Substitutions in a minibinder against a Nostocales HAD hydrolase-like protein

The binder covers a surface near the C-terminus of a HAD hydrolase-like protein from Nostocales: an exposed strand, the loop leading into it, and the helix and tail that follow. The 93-residue binder pairs its third strand with the target strand and lays its second helix alongside. Structures are computed rather than measured, and every verdict on binding likewise comes from a prediction about the interface.

Target sequence: MTKILFLDLDGTIREPITGKFIDFPLNQRLIEGADKAIEFYKNQGWILIGITNQGGVEAGYKSLDDCILEQKQTLFEAIQIDSIFFCPDFKGRKCVQVTRDVVFKYSFDDEQYWQPVHNPNNVYSFRKPGTGMLRLAIEKLTQQHENDFINRCWISEDDECWMVGDRKEDKEAADNLGINYLAADIWRSRFLPGIHEFNLSPREIQFLEGIKLS

Starting binder: MSAEEFLRRIEEALDAIDGIQSVEIHPPDSPERRFAVIVRLPPSADDDPDIDDDDEPYNIFYLNPDEDDPELDLGLVRALADRVREKLRERAR

Co-folded model of the target and the binder:
């Protein structure tokens, strides 16, 4: 059984220390409650994968190298996260996977120093609400379990995938892929002081609390 | 107050409220987790009839006691009860 938790970054697990945006790699901190939530899901056996749109690279607000360092800093602050996928362009043609050790660069186009990724009929986008980053992450995880080759369908009856994010495009990406979604503020709130109220489905409550309602 | 006393206070406060369909109270199983109080209210005419029973939303409340501040804890229990009463009034409307 594989449990994959896809995490949006900005506004979900991290925020700038100063200003409105993370404009250099160290200008970030974990949002209150996210550190505890990340630890909880890791301890429950979830594989945690960061999924973030980083159009600031194409817009010229940060270099590609600085964006890579920014994600490495997040991996340092949240050691439970396996890797981070980011899309640096608005057309969603490029994806970078950042791990603590290695950086992989993927493109739907043939580009020097980028690994080509098949895009049948050009229907996929790496940029959320496109599903490309989610699909690539699942493909890389399932290829690590080669004995399950015939089940390259990323979801089996025993597998579970959730997306947590704070923006509409996060929910839309999850919907487009057919996986579950939970809003980031709900996901963090169980670790915050005071009283918090939400209207949640039985499936969402089971994800949060491990409780099956009758 | 202790988790055991807090649970008792929540139970007493919710038992005093007429019209709740069901209550499930799940104490934390670790210091990092919170009480989850799951409340089901009676169906309303405004409910979406297309929602599957398995997808019907519940009201869930997260709260924890502070062992060093029992007055704060009583305030949280009162806030919980007040919110449930408010939800019941809204559905009766």

The target strand runs from Ile195 to Leu200, within a site spanning Ser189 to Ser214, and target Lys36, Phe40 and Gln44 lie at the rim. All substitutions are in the binder. Each round is made from, and compared with, the parent sequence, meaning the best design so far.

Round 1 changes glutamate 32 to arginine, aspartate 54 to arginine, glutamate 56 to aspartate and leucine 63 to arginine. In the loops, Glu32 rests on target Lys36 while Asp54 and Glu56 graze Pro202; on the third strand, Leu63 lies against Ile195. The variant ranks far lower. Arg63 still meets Ile195 and Arg32 makes a backbone hydrogen bond to Arg190, but binder Arg33 loses its salt bridge to Glu209. A charge beside nonpolar Ile195 may contribute, though no substitution is isolated.

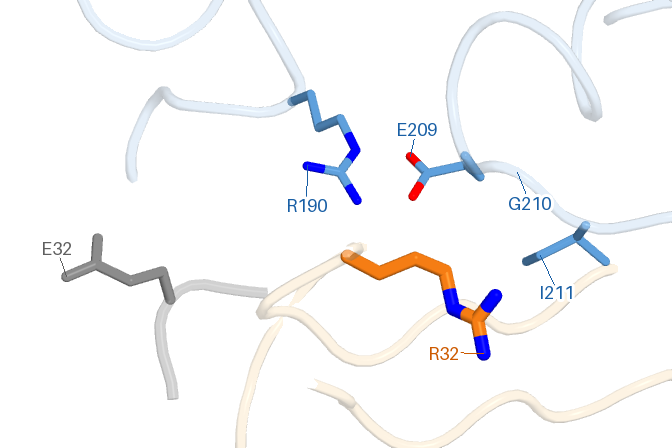
Glutamate 32 to arginine near target Arg190, Glu209 and Ile211, with the old binder laid onto the new pose, the old side chain gray, the new one orange and target residues blue. In every panel, a dashed line is a polar contact in that particular model; the description keeps to bonds found in a majority of the models.

Round 2 changes phenylalanine 61 to arginine on the third strand, where the ring lies against target Glu197. This is predicted to be severely damaging. The model cannot place the binder reliably, so new contacts are unknown. Although arginine might seem a natural partner for glutamate, the ring probably supplies packing that a flexible, charged side chain cannot.

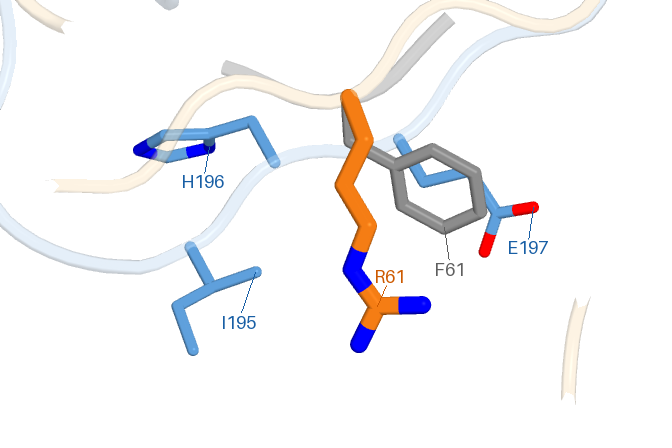
Phenylalanine 61 to arginine, with target Ile195, His196 and Glu197.

Round 3 changes arginine 34 to alanine. This loop arginine contacts target Arg190, Phe191 and Pro193 and hydrogen bonds to the backbone of Leu192 and Gly194. The substitution is predicted to be highly advantageous and enters the parent sequence. Ala34 touches only Arg190, and binder Arg33 no longer sits close to that like charge. Relief of crowding and repulsion near Arg190 plausibly outweighs the lost contacts.

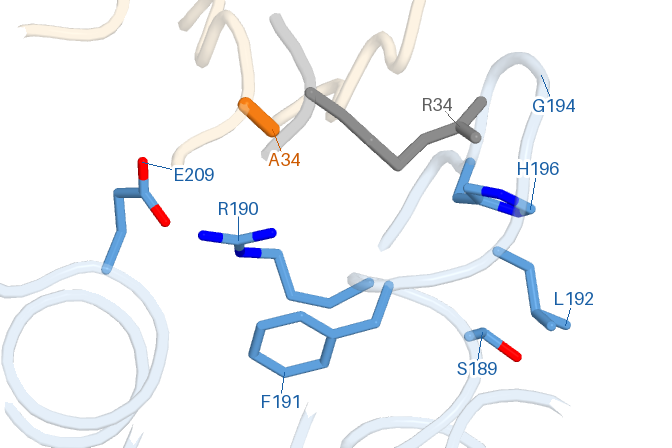
Arginine 34 to alanine, with target Arg190, Phe191, Leu192 and Gly194.

Round 4 combines glutamate 32 to aspartate, alanine 34 to leucine, phenylalanine 61 to leucine and alanine 79 to proline. Glu32 now touches target Phe40, Ala34 meets Arg190, Phe61 covers Ile195 and Glu197, and Ala79 grazes Ile195. The combination ranks far lower. Leu34 shifts to Phe191, Leu61 keeps only Glu197, and Asp32 and Pro79 make little contact. Proline may disrupt the second helix, and losing the ring may add to the cost.

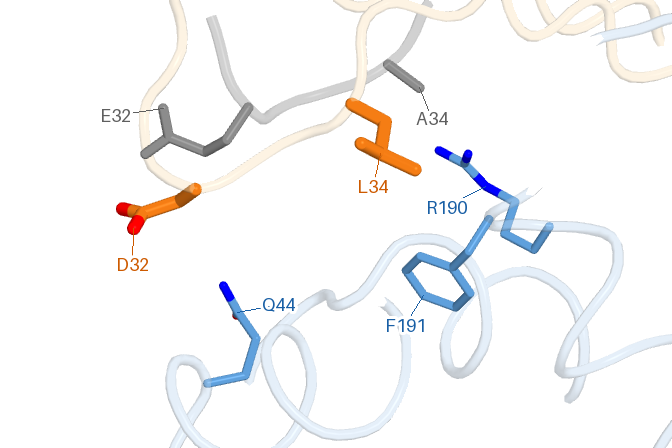
Glutamate 32 to aspartate and alanine 34 to leucine near target Gln44, Arg190 and Phe191, with the old binder laid onto the new pose.

Round 5 changes glutamate 32 to valine, arginine 33 to methionine, proline 57 to alanine and arginine 83 to leucine. Glu32 and Arg33 touch target Phe40, and Arg33 also hydrogen bonds to Gln44 and the Glu209 backbone. Pro57 rests on Asn199, while helical Arg83 forms a salt bridge with Glu197. Together these are predicted to be damaging. Val32 meets Lys36, Met33 touches Phe40 and Phe191, and Ala57 keeps Asn199, but Leu83 hardly reaches the target. The lost salt bridge and hydrogen bonds are plausible causes.

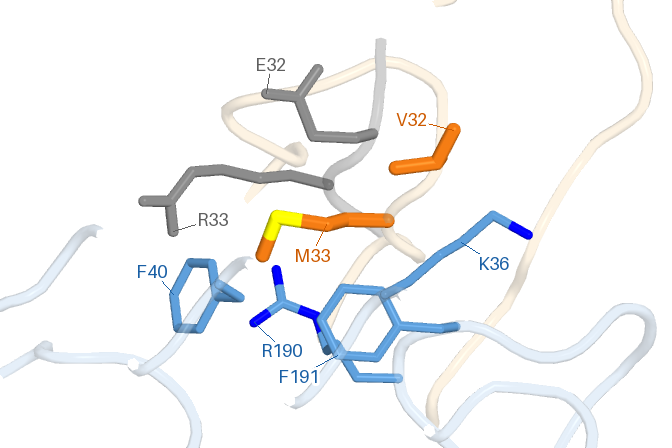
Arginine 33 to methionine and glutamate 32 to valine near target Lys36, Phe40 and Phe191, with the old binder laid onto the new pose.

Round 6 changes tyrosine 58 to asparagine, phenylalanine 61 to valine, leucine 80 to tyrosine and lysine 87 to arginine. Tyr58 pairs with the backbone of target Leu200 and nestles against Pro202, Ile205 and Leu213. Phe61 and Leu80 contact Ile195, and Phe61 and Lys87 meet Glu197, the lysine through a salt bridge. The result ranks far lower. No dependable pose emerges, perhaps because shrinking both aromatic residues strips packing from the pairing strand.

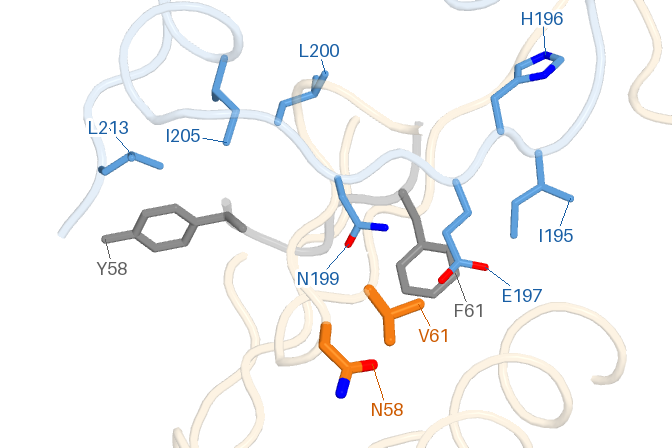
Tyrosine 58 to asparagine and phenylalanine 61 to valine near target Ile195, Glu197, Ile205 and Leu213, with the variant laid onto the earlier design's pose.

Round 7 changes leucine 76 to arginine in the second helix, where leucine sits against target Gly194 and Ile195. The substitution is predicted to be very damaging. Arg76 only skims these residues, which suggests that this patch needs close nonpolar contact and offers a charge no partner.

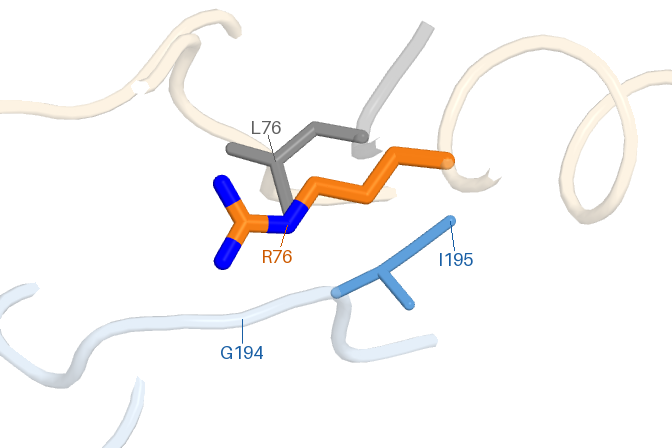
Leucine 76 to arginine, with target Gly194 and Ile195.

Round 8 changes alanine 79 to tryptophan, a helical turn further on, where alanine just reaches target Ile195. This ranks far lower. Trp79 does press against Ile195, but contacts shift elsewhere, and binder Arg33 loses its hydrogen bonds to Gln44 and the Glu209 backbone. The large ring may wedge the binder out of position.

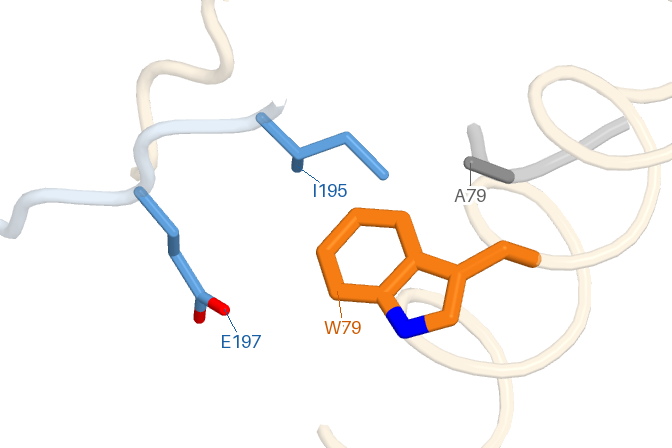
Alanine 79 to tryptophan, with target Ile195 and Glu197.

Round 9 combines glutamate 24 to asparagine, glutamate 32 to valine, arginine 33 to serine and leucine 63 to asparagine. Glu24, on the first strand, hydrogen bonds to target Ser214. Glu32 touches Phe40, Arg33 reaches Phe40, Gln44 and Glu209, and Leu63 covers Ile195. The set is predicted to be strongly damaging. Asn24 finds Leu213 and Val32 finds Lys36 and Phe191, while Ser33 and Asn63 nearly lose contact. As in round 1, replacing Leu63 with a polar residue is one suspect.

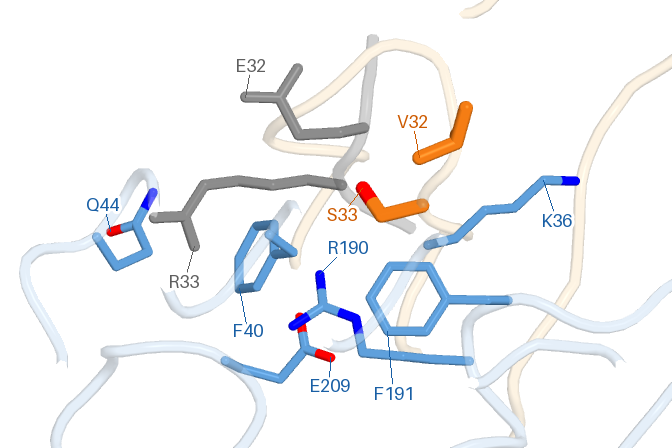
Glutamate 32 to valine and arginine 33 to serine, with target Lys36, Phe40, Arg190 and Phe191.

Round 10 changes asparagine 64 to leucine, just beyond the third strand. The asparagine hydrogen bonds to the target backbone at Arg190 and Leu192 and touches Leu192 and Pro193. The variant ranks higher and becomes the parent sequence. Leu64 lies against Phe191, Leu192 and Pro193 and preserves a backbone pairing with Gly194. This largely nonpolar stretch of loop seems to reward hydrophobic contact more than the hydrogen bonds given up.

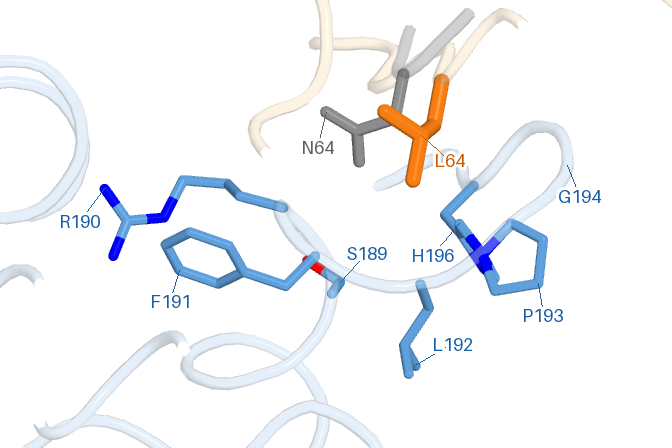
Asparagine 64 to leucine, with target Phe191, Leu192, Pro193 and Gly194.

Round 11 changes isoleucine 60 to valine. This third-strand residue pairs with the backbone of target Phe198 and contacts Phe198 and Leu200. The substitution is predicted to be tolerated, without gain, and is not kept. Val60 retains the pairing and touches Leu200 and Ile205, so a smaller branched side chain apparently suffices.

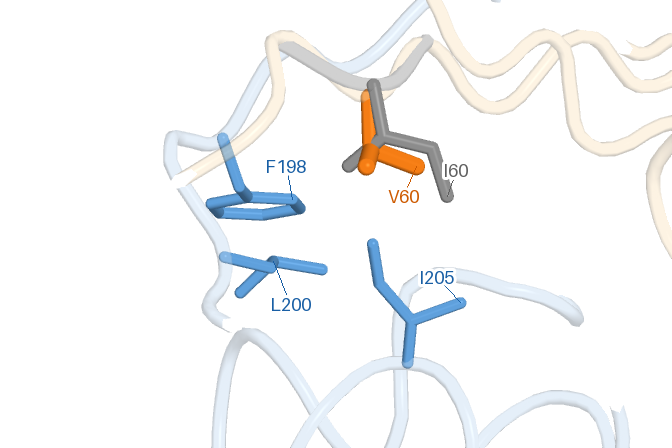
Isoleucine 60 to valine, with target Phe198, Leu200 and Ile205.

Round 12 changes glutamate 24 to glutamine, at a position that now only brushes target Leu213. The ranking is about the same, and the parent sequence stands. Gln24 lightly touches Ile211 and Leu213, so the charge probably matters little at this edge.

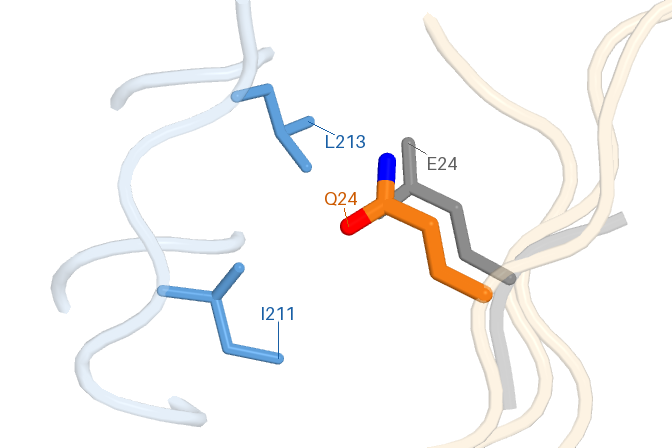
Glutamate 24 to glutamine, with target Ile211 and Leu213.

Round 13 changes lysine 87 to arginine at a salt bridge from the second helix to target Glu197. The variant ranks about level and is not carried forward. Arg87 forms the same bridge, suggesting that either positive side chain serves.

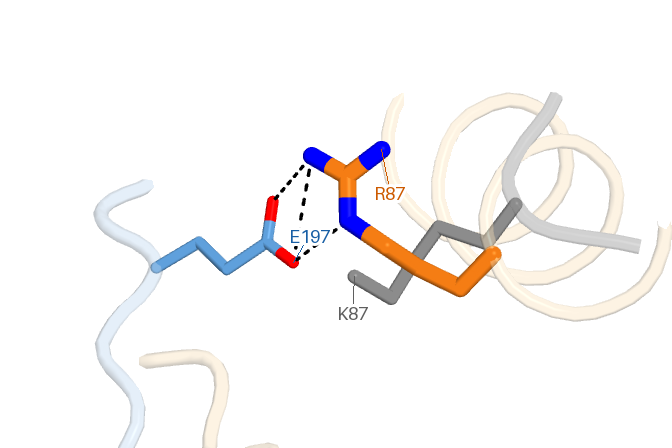
Lysine 87 to arginine, with target Glu197.

Round 14 combines glutamate 24 to glutamine, glutamate 56 to arginine, leucine 72 to tyrosine and lysine 87 to arginine. Glu24 brushes target Leu213, Glu56 grazes Leu200 and Pro202, Leu72 in the second helix has no lasting contact, and Lys87 pairs with Glu197. The combination is predicted to be advantageous, and all four enter the parent sequence. Tyr72 hydrogen bonds to the Gly194 backbone, Arg87 keeps the bridge, and Gln24 and Arg56 remain peripheral. Since Gln24 and Arg87 are each neutral alone, Tyr72 or Arg56 may be responsible, but neither is tested separately.

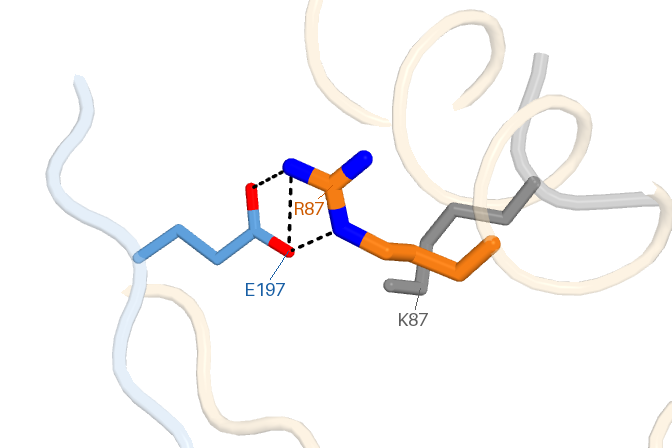
Lysine 87 to arginine, one of this round's substitutions, with target Glu197.

Round 15 changes histidine 26 to isoleucine on the first strand, where histidine touches target Glu209 and Ile211 and hydrogen bonds to the former. This is predicted to be tolerated, ranking about the same, and is not kept. Ile26 touches both residues without the hydrogen bond, which therefore appears dispensable.

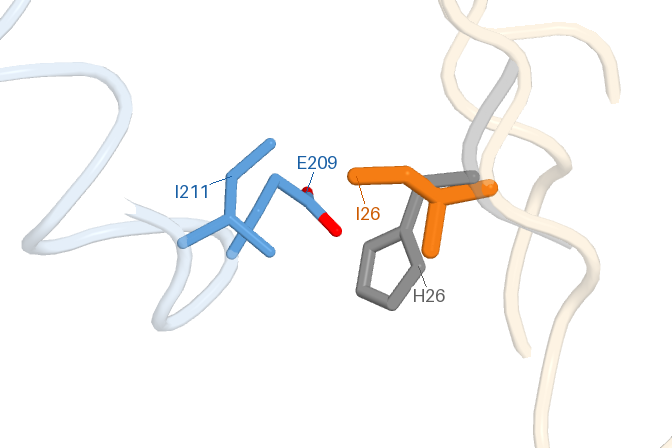
Histidine 26 to isoleucine, with target Glu209 and Ile211.

The best design is that of round 14, carrying Gln24, Ala34, Arg56, Leu64, Tyr72 and Arg87. It ranks far higher than the start, and its interface is predicted with confidence.

Final binder: MSAEEFLRRIEEALDAIDGIQSVQIHPPDSPERAFAVIVRLPPSADDDPDIDDDDRPYNIFYLLPDEDDPEYDLGLVRALADRVRERLRERAR

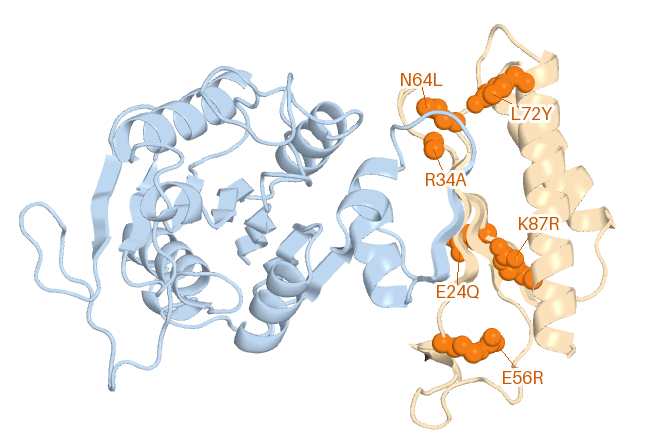
The final complex, with the target pale blue, the binder pale orange and side chains that differ from the start as orange spheres.

The predictions favor a binder that pairs its backbone with the target at positions 58, 60, 62 and 64. Along that stretch, the best design keeps aromatic residues at 58, 61 and 62, although only Phe61 is tested alone. Position 60 accepts isoleucine or valine, and leucine at 64 suits the target's nonpolar loop. Around target Ile195, the favored arrangement is leucine at binder positions 63, 76 and 80 with a small residue at 79. Positive side chains at 83 and 87 complement target Glu197, alanine at 34 fits beside target Arg190, and tyrosine at 72 may add a useful hydrogen bond.

The predictions argue most clearly against arginine at binder positions 34, 61 and 76 and tryptophan at 79. On the weaker evidence of combined substitutions, they also disfavor polar residues at 63, smaller side chains at 58 and 61, proline in the second helix and loss of the charge at 83.